# Reading a minibinder's interface with a SlyX homolog

The starting design is a 72-residue minibinder that lies against a helical stretch of its target, the protein SlyX homolog from Gammaproteobacteria.

Target sequence: MNTSDLLNRIDELEIKSQFQEETIDQLNHALTHQQQDILLLKEQVRLLAKRLEDQRQNTDSGISNTIEKPPHY

Starting binder: SLSPKEKIKIHQLGNKYEQLGEQEELLAIAEADKAEAEADGDDIDLADAEDNVRIAEENIAYVERRIARVLA

Here is the predicted structure of the unmutated complex.
């Protein structure tokens, strides 16, 4: 391999490196957006789980908006 | 004037500093979640927040290495 072939190979590698770097940036941007979406979804799930737990505790503590009268004979 | 290679470098640094800022924001959120989970004694939320801290720190370190490579 002569010097001219090495210089051409270096130039080709530099071009490929620039393209790959741009692709990495695009993938990192998509990854970051997905991280933000995951955090939002986890917060929604946490809030729903808390509402379900609060509802369970209110039922266990006897707090009820409904009074049930069983029939007596 | 800026050469084509210098314009590409500036473009790439801009993308990377933007990504760095986004990951630093995610780290701050994860650290706040960790502090809340510690105060609540919620082991599941604590483990999740610690994982998110680790991920953000790894991504910051990675982006910083890419910045250094562009500047070299």
């Amino acid at each position: 391999m002569n010097t001219s072939d090495l210089l051409n190979r270096i130039d080709e590698l530099e071009i490929k490196s620039q393209f790959q770097e741009e692709t990495i940036d695009q993938l990192n941007h998509a990854l970051t957006h997905q991280q933000q979406d995951i955090l939002l979804l986890k917060e929604q799930v946490r809030l729903l789980a808390k509402r379900l737990e609060d509802q369970r505790q209110n039922t266990d503590s006897g707090i009820s908006n409904t009074i049930e009268k069983p029939p007596h004979y | 004037s800026l050469s084509p290679k210098e314009k590409i470098k500036i473009h790439q640094l801009g993308n990377k500093y933007e990504q760095l800022g986004e990951q630093e924001e995610l780290l701050a959120i994860a650290e706040a979640d960790k502090a809340e989970a510690e105060a609540d004694g919620d082991d599941i939320d604590l483990a999740d927040a610690e994982d998110n801290v680790r991920i953000a720190e790894e991504n910051i370190a990675y982006v910083e290495r890419r910045i250094a490579r562009v500047l070299a």

The binder's first helix makes most of the contacts. At one end it faces an acidic patch, where binder Lys16 forms salt bridges with target Glu21 and Asp25. In the middle, binder Gln19 and Gln23 hydrogen-bond to target Thr32, and farther along binder Leu26 rests against target Gln35. From the second helix, Arg66 pairs with target Glu21 and Asp48 with target Lys42.

All structures and outcomes here come from a computational model, and none from an assay. Each trial mutates the best design so far, called the parent, and is compared with it.

## 1. Leu26→Met/Asp48→Thr/Arg69→Glu

These mutations are predicted to impair binding severely. The variant cannot be placed reliably on the target, so only the old contacts offer clues. Threonine lacks the charge that paired with target Lys42, methionine changes the shape presented to target Gln35, and glutamate adds negative charge near the acidic patch. Any of these could contribute.

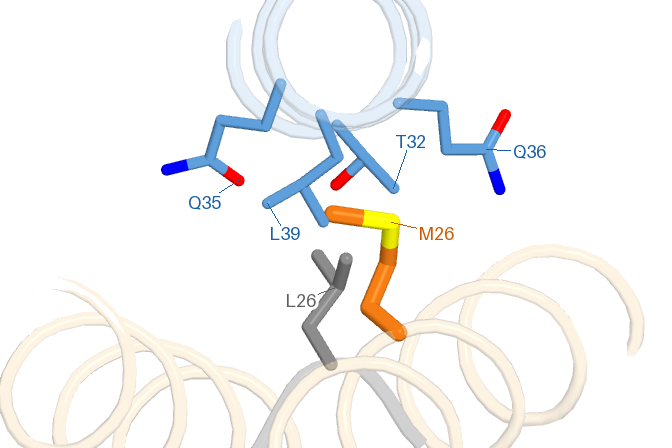
Binder Leu26→Met, with the old side chain in gray, the new one in orange, and target Thr32, Gln35, Gln36 and Leu39 in blue. In every panel, a dashed line is a polar contact in that particular model; only those that persist from model to model count as bonds in the text.

## 2. Lys16→Glu/Asn59→His

The variant scores far below the parent and has no dependable pose. Binder Asn59 only grazes target Leu31 and Gln35, whereas Lys16 bridges target Glu21 and Asp25. Reversing that charge probably turns attraction into repulsion, although the histidine's share is unknown.

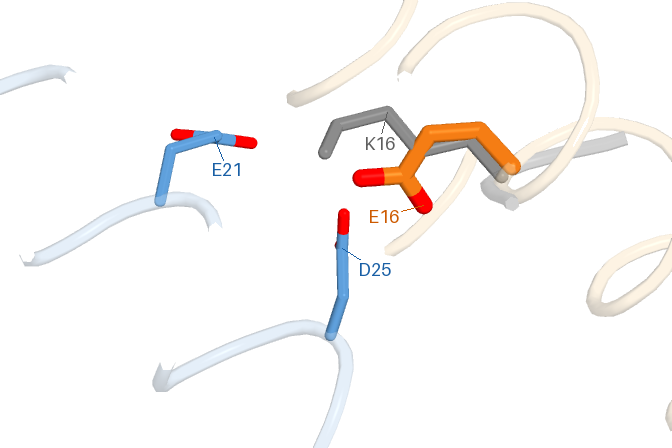
Binder Lys16→Glu laid onto the parent's pose, beside target Glu21 and Asp25.

## 3. Gln12→Thr/Lys16→Arg/Asn52→Leu

Predicted affinity decreases sharply, and the binder's placement is again uncertain. Arginine keeps the positive charge, so either lysine's shape matters or the other mutations do the damage. In the parent, Gln12 leans on target Glu21, and Asn52 lies at the edge of target Leu39 and Lys42.

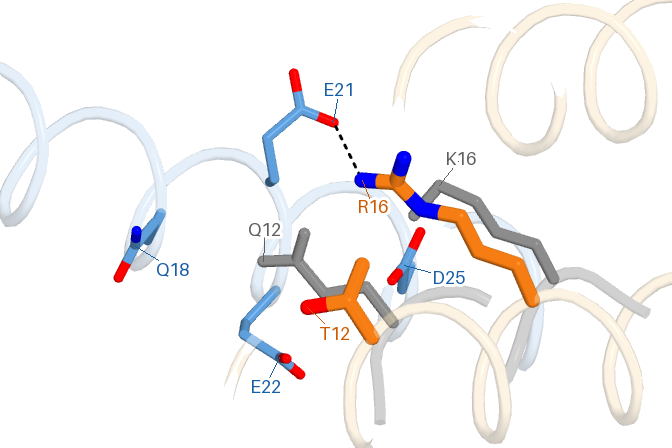
Binder Lys16→Arg and Gln12→Thr with target Gln18, Glu21, Glu22 and Asp25.

## 4. Lys16→Phe/Ala61→Glu

This pair scores far below the parent, with no trustworthy model of the complex. Binder Ala61 has no lasting contact with the target, which makes position 16 the likelier cause. A nonpolar ring cannot replace lysine's salt bridges to target Glu21 and Asp25.

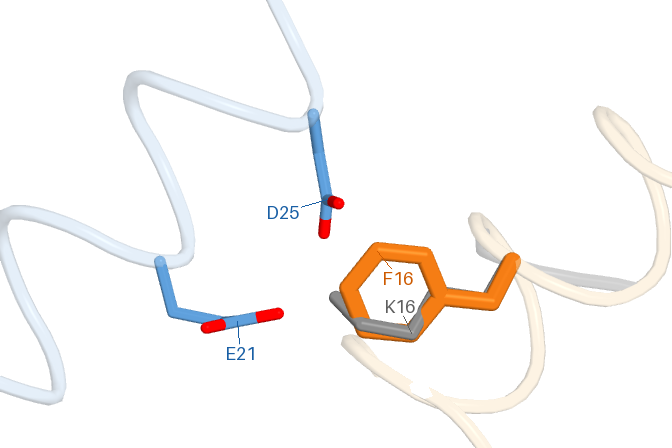
Binder Lys16→Phe superimposed on the parent's pose, with target Glu21 and Asp25.

## 5. Lys16→Ile/Leu26→Val

Binding is predicted to be greatly impaired, and no clear pose emerges. Isoleucine removes the charge facing the acidic patch, while the shorter valine may not reach target Gln35. Both also branch at the β-carbon, which tends to suit helices less well. The starting design is still the parent.

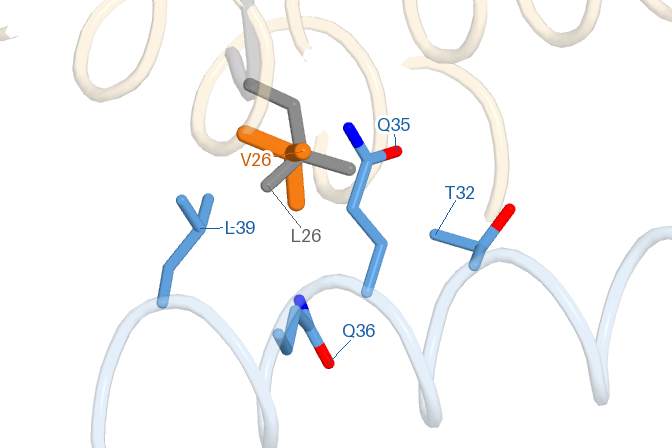
Binder Leu26→Val near target Thr32, Gln35, Gln36 and Leu39.

## 6. Gln19→Asn/Asp45→Leu

The variant scores above the parent and replaces it. Where Gln19 met target Asn28 and Thr32, the shorter Asn19 hydrogen-bonds to the backbone of target Asp25 and touches target His29. Binder Glu22 gains a hydrogen bond to that histidine, and binder Leu26 reaches target Gln36. Position 45 only brushes target Arg46 before and after, so the contacts suggest a better fit around position 19, though neither mutation is tested alone.

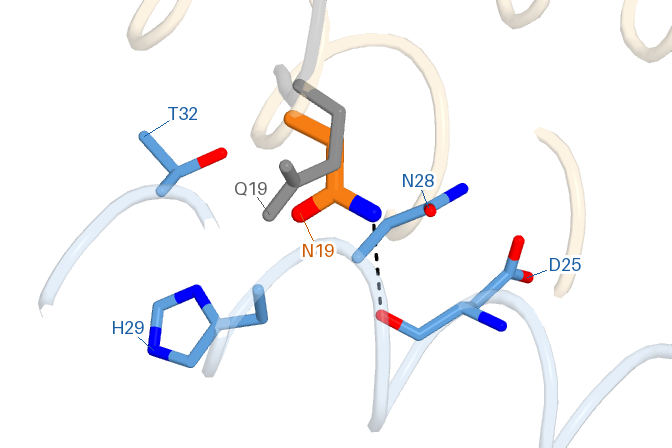
Binder Gln19→Asn among target Asp25, Asn28, His29 and Thr32.

## 7. Ile29→Met/Asp33→Gln/Asn52→Asp

Predicted affinity increases, and all three mutations are carried forward. The old residues made little or no contact. Now Met29 lies across target Gln36, Leu39 and Leu40, while Gln33 touches Leu39 and hydrogen-bonds to its backbone. From the second helix, Asp52 meets the same leucine and forms a salt bridge with target Lys42. The gain plausibly comes from covering a hydrophobic patch while pairing the charge beside it.

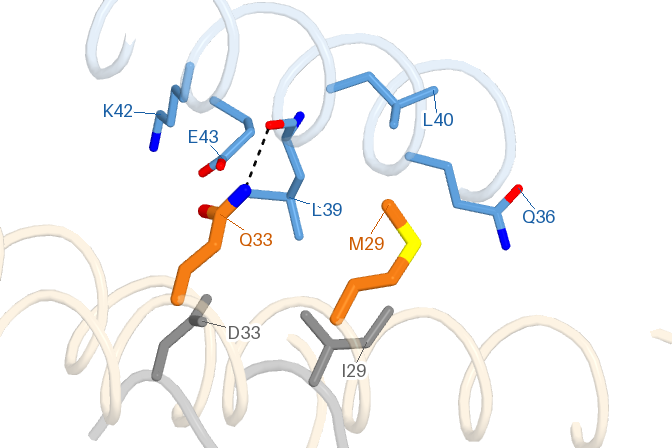
Binder Ile29→Met and Asp33→Gln with target Gln36, Leu39, Leu40, Lys42 and Glu43.

## 8. Leu26→Phe/Gln33→Arg

Predicted affinity is essentially unchanged, so the parent stays. Phe26 covers target Gln35, Gln36 and Leu39 as leucine does, suggesting room for a larger hydrophobic group. Arg33 still touches target Leu39 but loses the backbone hydrogen bond and puts its positive charge against target Lys42. The mutations may each be neutral, or they may cancel.

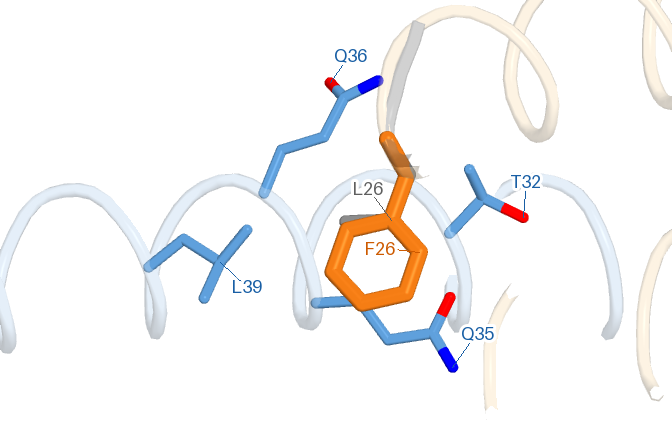
Binder Leu26→Phe beside target Thr32, Gln35, Gln36 and Leu39.

## 9. Asn19→Ile/Met29→Ile

This variant scores about level with the parent and is not kept. Ile19 trades a hydrogen bond to the target backbone for close contact with target Asp25, Asn28 and His29. Ile29 keeps target Leu39 but lets go of Gln36 and Leu40. Added contact at one site may offset the loss at the other.

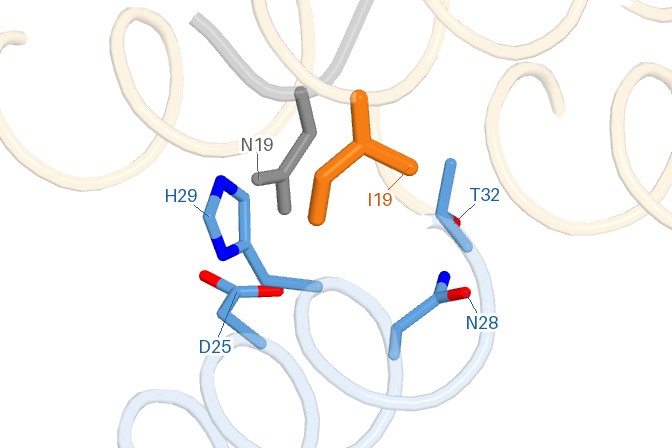
Binder Asn19→Ile with target Asp25, Asn28, His29 and Thr32.

## 10. Gln23→Tyr/Glu36→Ala

The mutations make little difference to predicted binding, and the parent is retained. Tyr23 stays against target Thr32 without glutamine's hydrogen bonds to Thr32 and Gln35. Binder Glu36, on the first helix, is attracted to target Arg46 but lies close to the like-charged target Glu43. Alanine removes both the attraction and the repulsion, which may roughly balance.

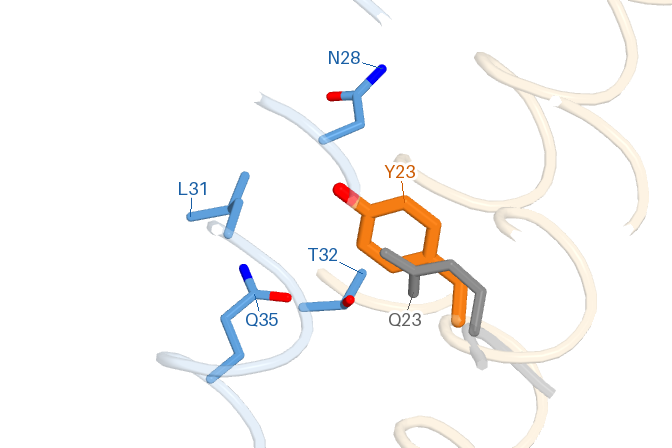
Binder Gln23→Tyr near target Asn28, Leu31, Thr32 and Gln35.

## 11. Gln23→Asn/Glu36→Gln

Together these are predicted to improve binding, and the variant becomes the parent. Asn23 keeps the hydrogen bond and close fit to target Thr32, though it loses the bond to target Gln35. Binder Gln36 rests on target Arg46 without bringing a negative charge near target Glu43. Elsewhere, binder Asn15 gains a hydrogen bond to target Asp25, and binder Asn19 shifts toward target Asn28 and Thr32. Reduced repulsion and a better-aligned polar network are both plausible reasons.

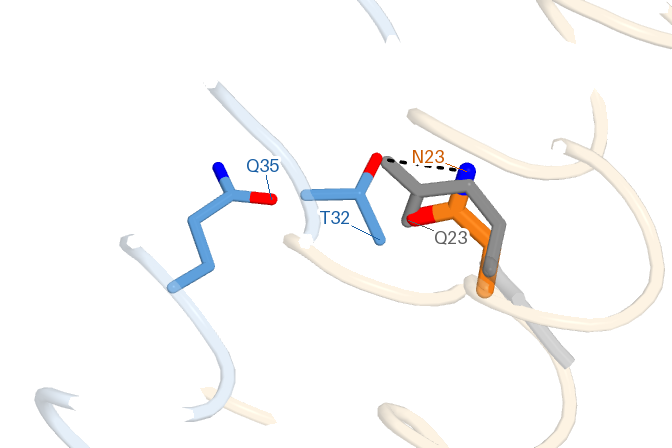
Binder Gln23→Asn with target Thr32 and Gln35.

## 12. Asn19→Thr/Leu26→Glu

Predicted affinity decreases. Thr19 only skims the target, giving up asparagine's hydrogen bonds to target Thr32 and the Asn28 backbone. Glu26 keeps target Gln35 but loses Gln36 and Leu39, as might be expected of a charged group beside a nonpolar patch. Binder Asn15 also loses its hydrogen bonds to target Glu22 and Asp25.

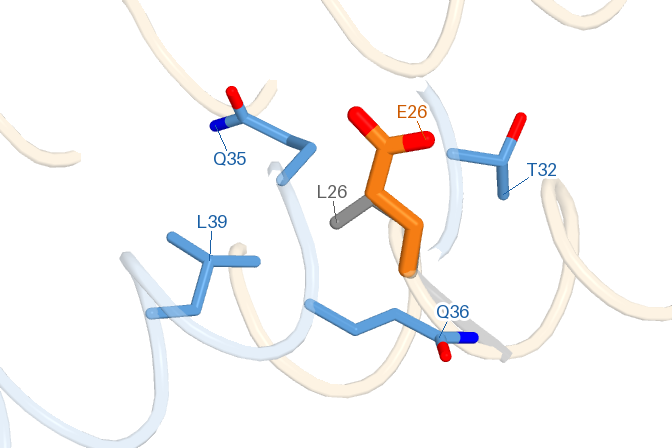
Binder Leu26→Glu alongside target Thr32, Gln35, Gln36 and Leu39.

## 13. Leu26→Ala/Gln36→Ile

The result scores far below the parent. Alanine appears too small to reach target Gln35, Gln36 and Leu39, and Ile36 does not maintain the contact with target Arg46. Distant contacts made by binder Ile8 and Asn15 disappear too, suggesting that the whole helix sits differently.

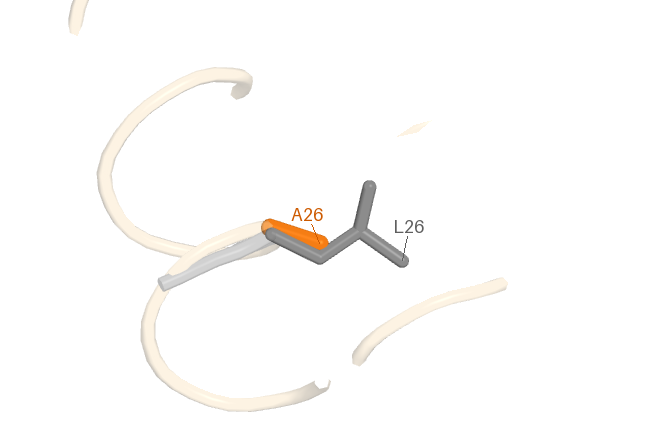
Binder Leu26→Ala with the parent laid onto the new pose and no target residue close enough to draw.

## 14. Asn19→Tyr/Gln36→Asp

A large decrease in predicted affinity follows. Tyr19 touches target Asn28 but lacks asparagine's hydrogen bonds, and binder Glu22 and Asn23 lose their close fit to target Thr32, perhaps because the ring props the helices apart. Asp36 forms a salt bridge with target Arg46 but returns a negative charge to the vicinity of target Glu43. A new salt bridge has to be judged with its surroundings.

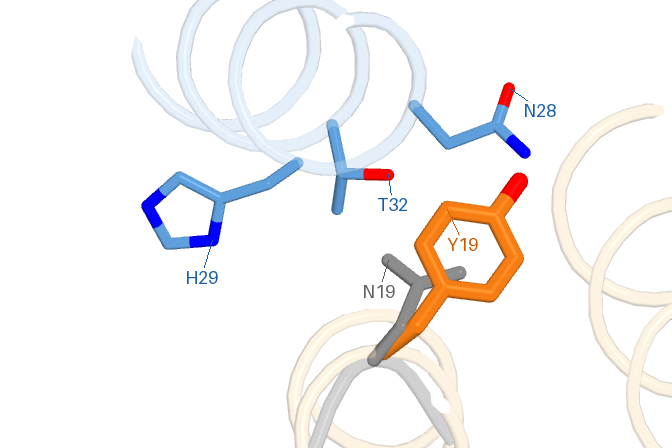
Binder Asn19→Tyr beside target Asn28, His29 and Thr32.

## 15. Ala30→Glu/Tyr62→Arg

These mutations are predicted to impair binding strongly. Both old residues are peripheral: Ala30 grazes target Leu39, and Tyr62, on the second helix, grazes target Ile24 and Asn28. Arg62 makes no stable contact, while Glu30 presses on Leu39 and binder Met29 loses target Leu40. A charge at the hydrophobic patch may be costly, but the contacts do not fully explain so large a drop.

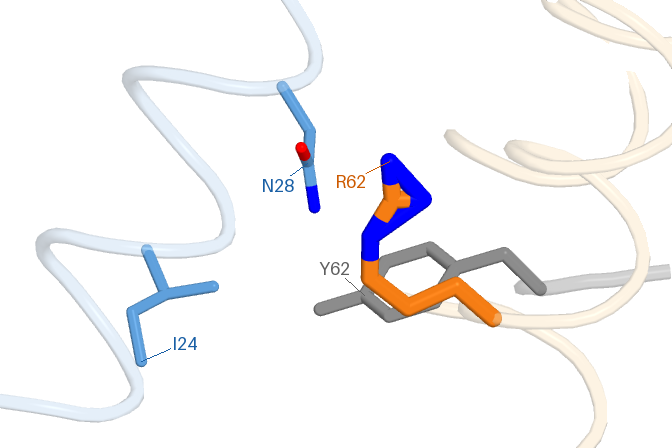
Binder Tyr62→Arg with target Ile24 and Asn28.

## 16. Lys16→Tyr/Gln36→Ala

The variant scores far below the parent. Tyr16 hydrogen-bonds to target Asp25 but cannot reproduce lysine's salt bridges, and nearby binder His11, Gln12 and Asn15 lose contacts with the acidic patch. Ala36 falls short of target Arg46. Alanine was tolerated there in trial 10, so position 16 is the stronger suspect, although that trial had a different parent.

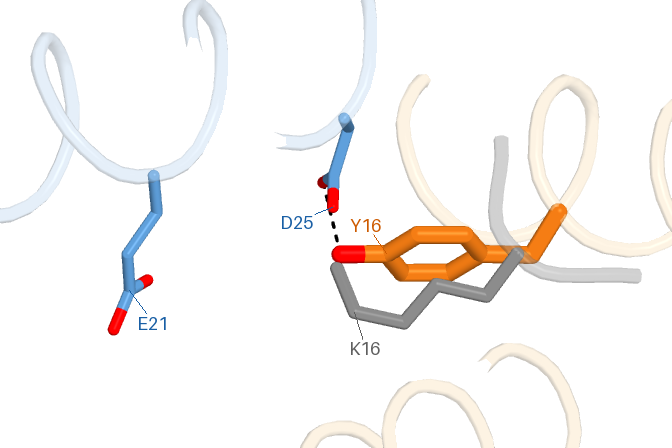
Binder Lys16→Tyr facing target Glu21 and Asp25.

## 17. His11→Tyr/Lys16→His

Predicted affinity decreases steeply. Tyr11 loses histidine's hydrogen bond to target Glu22. His16, shorter than lysine and mostly uncharged at neutral pH, hardly reaches target Asp25. Binder Ile8 and Gln12 also come away from target Gln18 and Glu21, consistent with this end of the helix loosening.

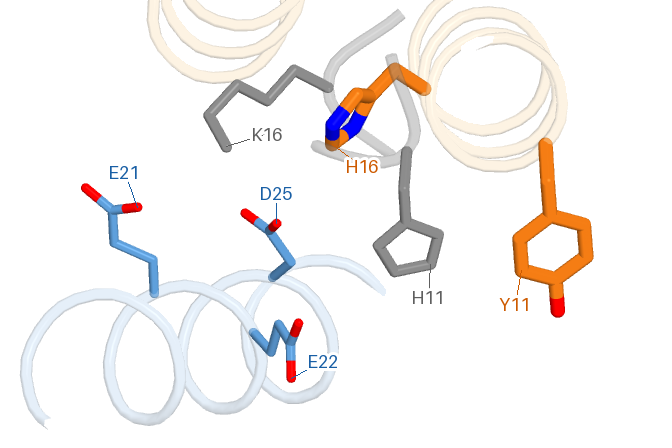
Binder Lys16→His and His11→Tyr with target Glu21, Glu22 and Asp25.

## 18. Lys16→Gly/Asp48→Phe

Binding is predicted to be heavily impaired. Neither new residue holds a contact, so the salt bridges from position 16 to the acidic patch and from position 48 to target Lys42 vanish together. Glycine may also destabilize the first helix. Binder Arg66 picks up a salt bridge to target Asp25, which does not appear to compensate.

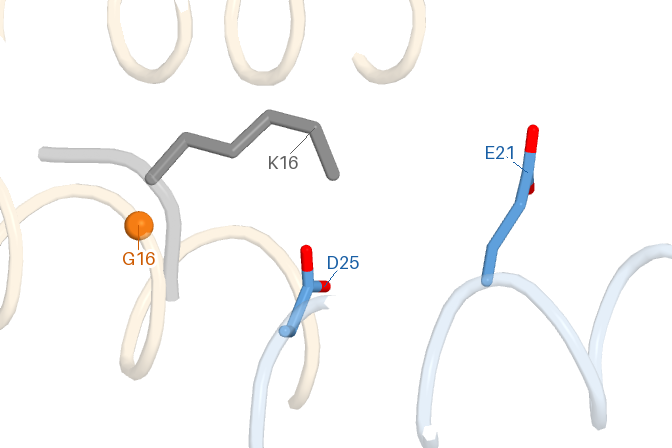
Binder Lys16→Gly near target Glu21 and Asp25.

## 19. Glu22→Lys/Arg66→Ala

This pair scores below the parent. Binder Glu22 hydrogen-bonds to target His29 and His33 and lies against Thr32, whereas Lys22 retains only a backbone-mediated hydrogen bond with target Gln36. Ala66 gives up the salt bridge to target Glu21 and the contact with target Ile24. Either set of losses could account for the decrease.

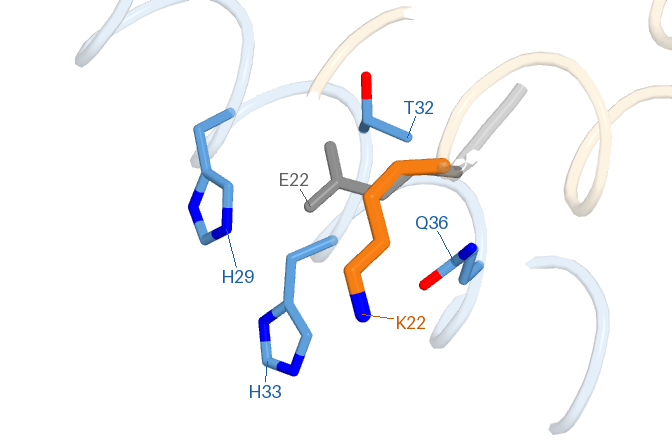
Binder Glu22→Lys among target His29, Thr32, His33 and Gln36.

## The resulting design

The best design is the variant from trial 11, which also inherits the mutations of trials 6 and 7. It carries Gln19→Asn/Gln23→Asn/Ile29→Met/Asp33→Gln/Glu36→Gln/Asp45→Leu/Asn52→Asp, scores far above the starting design, and has a confidently predicted interface.

Final binder: SLSPKEKIKIHQLGNKYENLGENEELLAMAEAQKAQAEADGDDILLADAEDDVRIAEENIAYVERRIARVLA

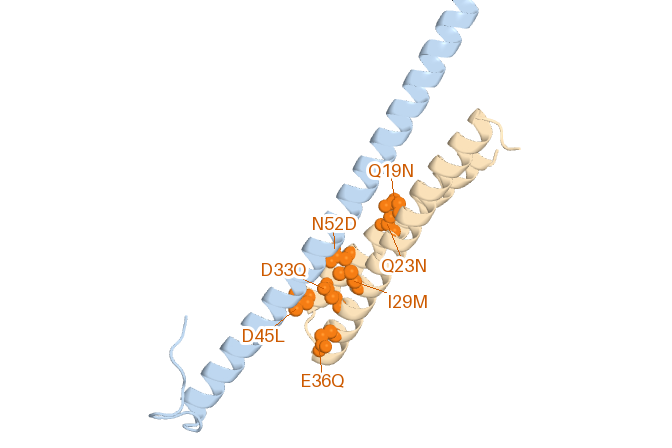
The whole final complex, with the target in pale blue, the binder in pale orange, and side chains that differ from the start as orange spheres.

## What this target wants from a binder

Every trial combines mutations, so preferences at single positions are inferences. At the target's acidic patch, the predictions favor lysine at binder position 16, supported by Arg66 and by hydrogen bonds from His11 and Asn15. Every variant that replaces Lys16 scores far below its parent, even the one with arginine.

In the polar middle, around target Asn28, His29, Thr32 and His33, they favor short amides at binder positions 19 and 23 and glutamate at 22. Isoleucine at 19 and tyrosine at 23 appear tolerable, while variants with threonine or tyrosine at 19 score lower.

Around target Leu39, they favor substantial hydrophobic side chains: leucine or perhaps phenylalanine at binder position 26 and methionine at 29, with Gln33 bonding to the target backbone. Beyond that patch, binder Asp48 and Asp52 complement target Lys42, and a neutral glutamine at binder position 36 suits the mixed charges of target Glu43 and Arg46.

The predictions argue against shrinking binder position 26, placing acids at 26, 30 or 36, and removing the salt bridges to target Glu21, Asp25 and Lys42 that anchor the ends of the modelled interface.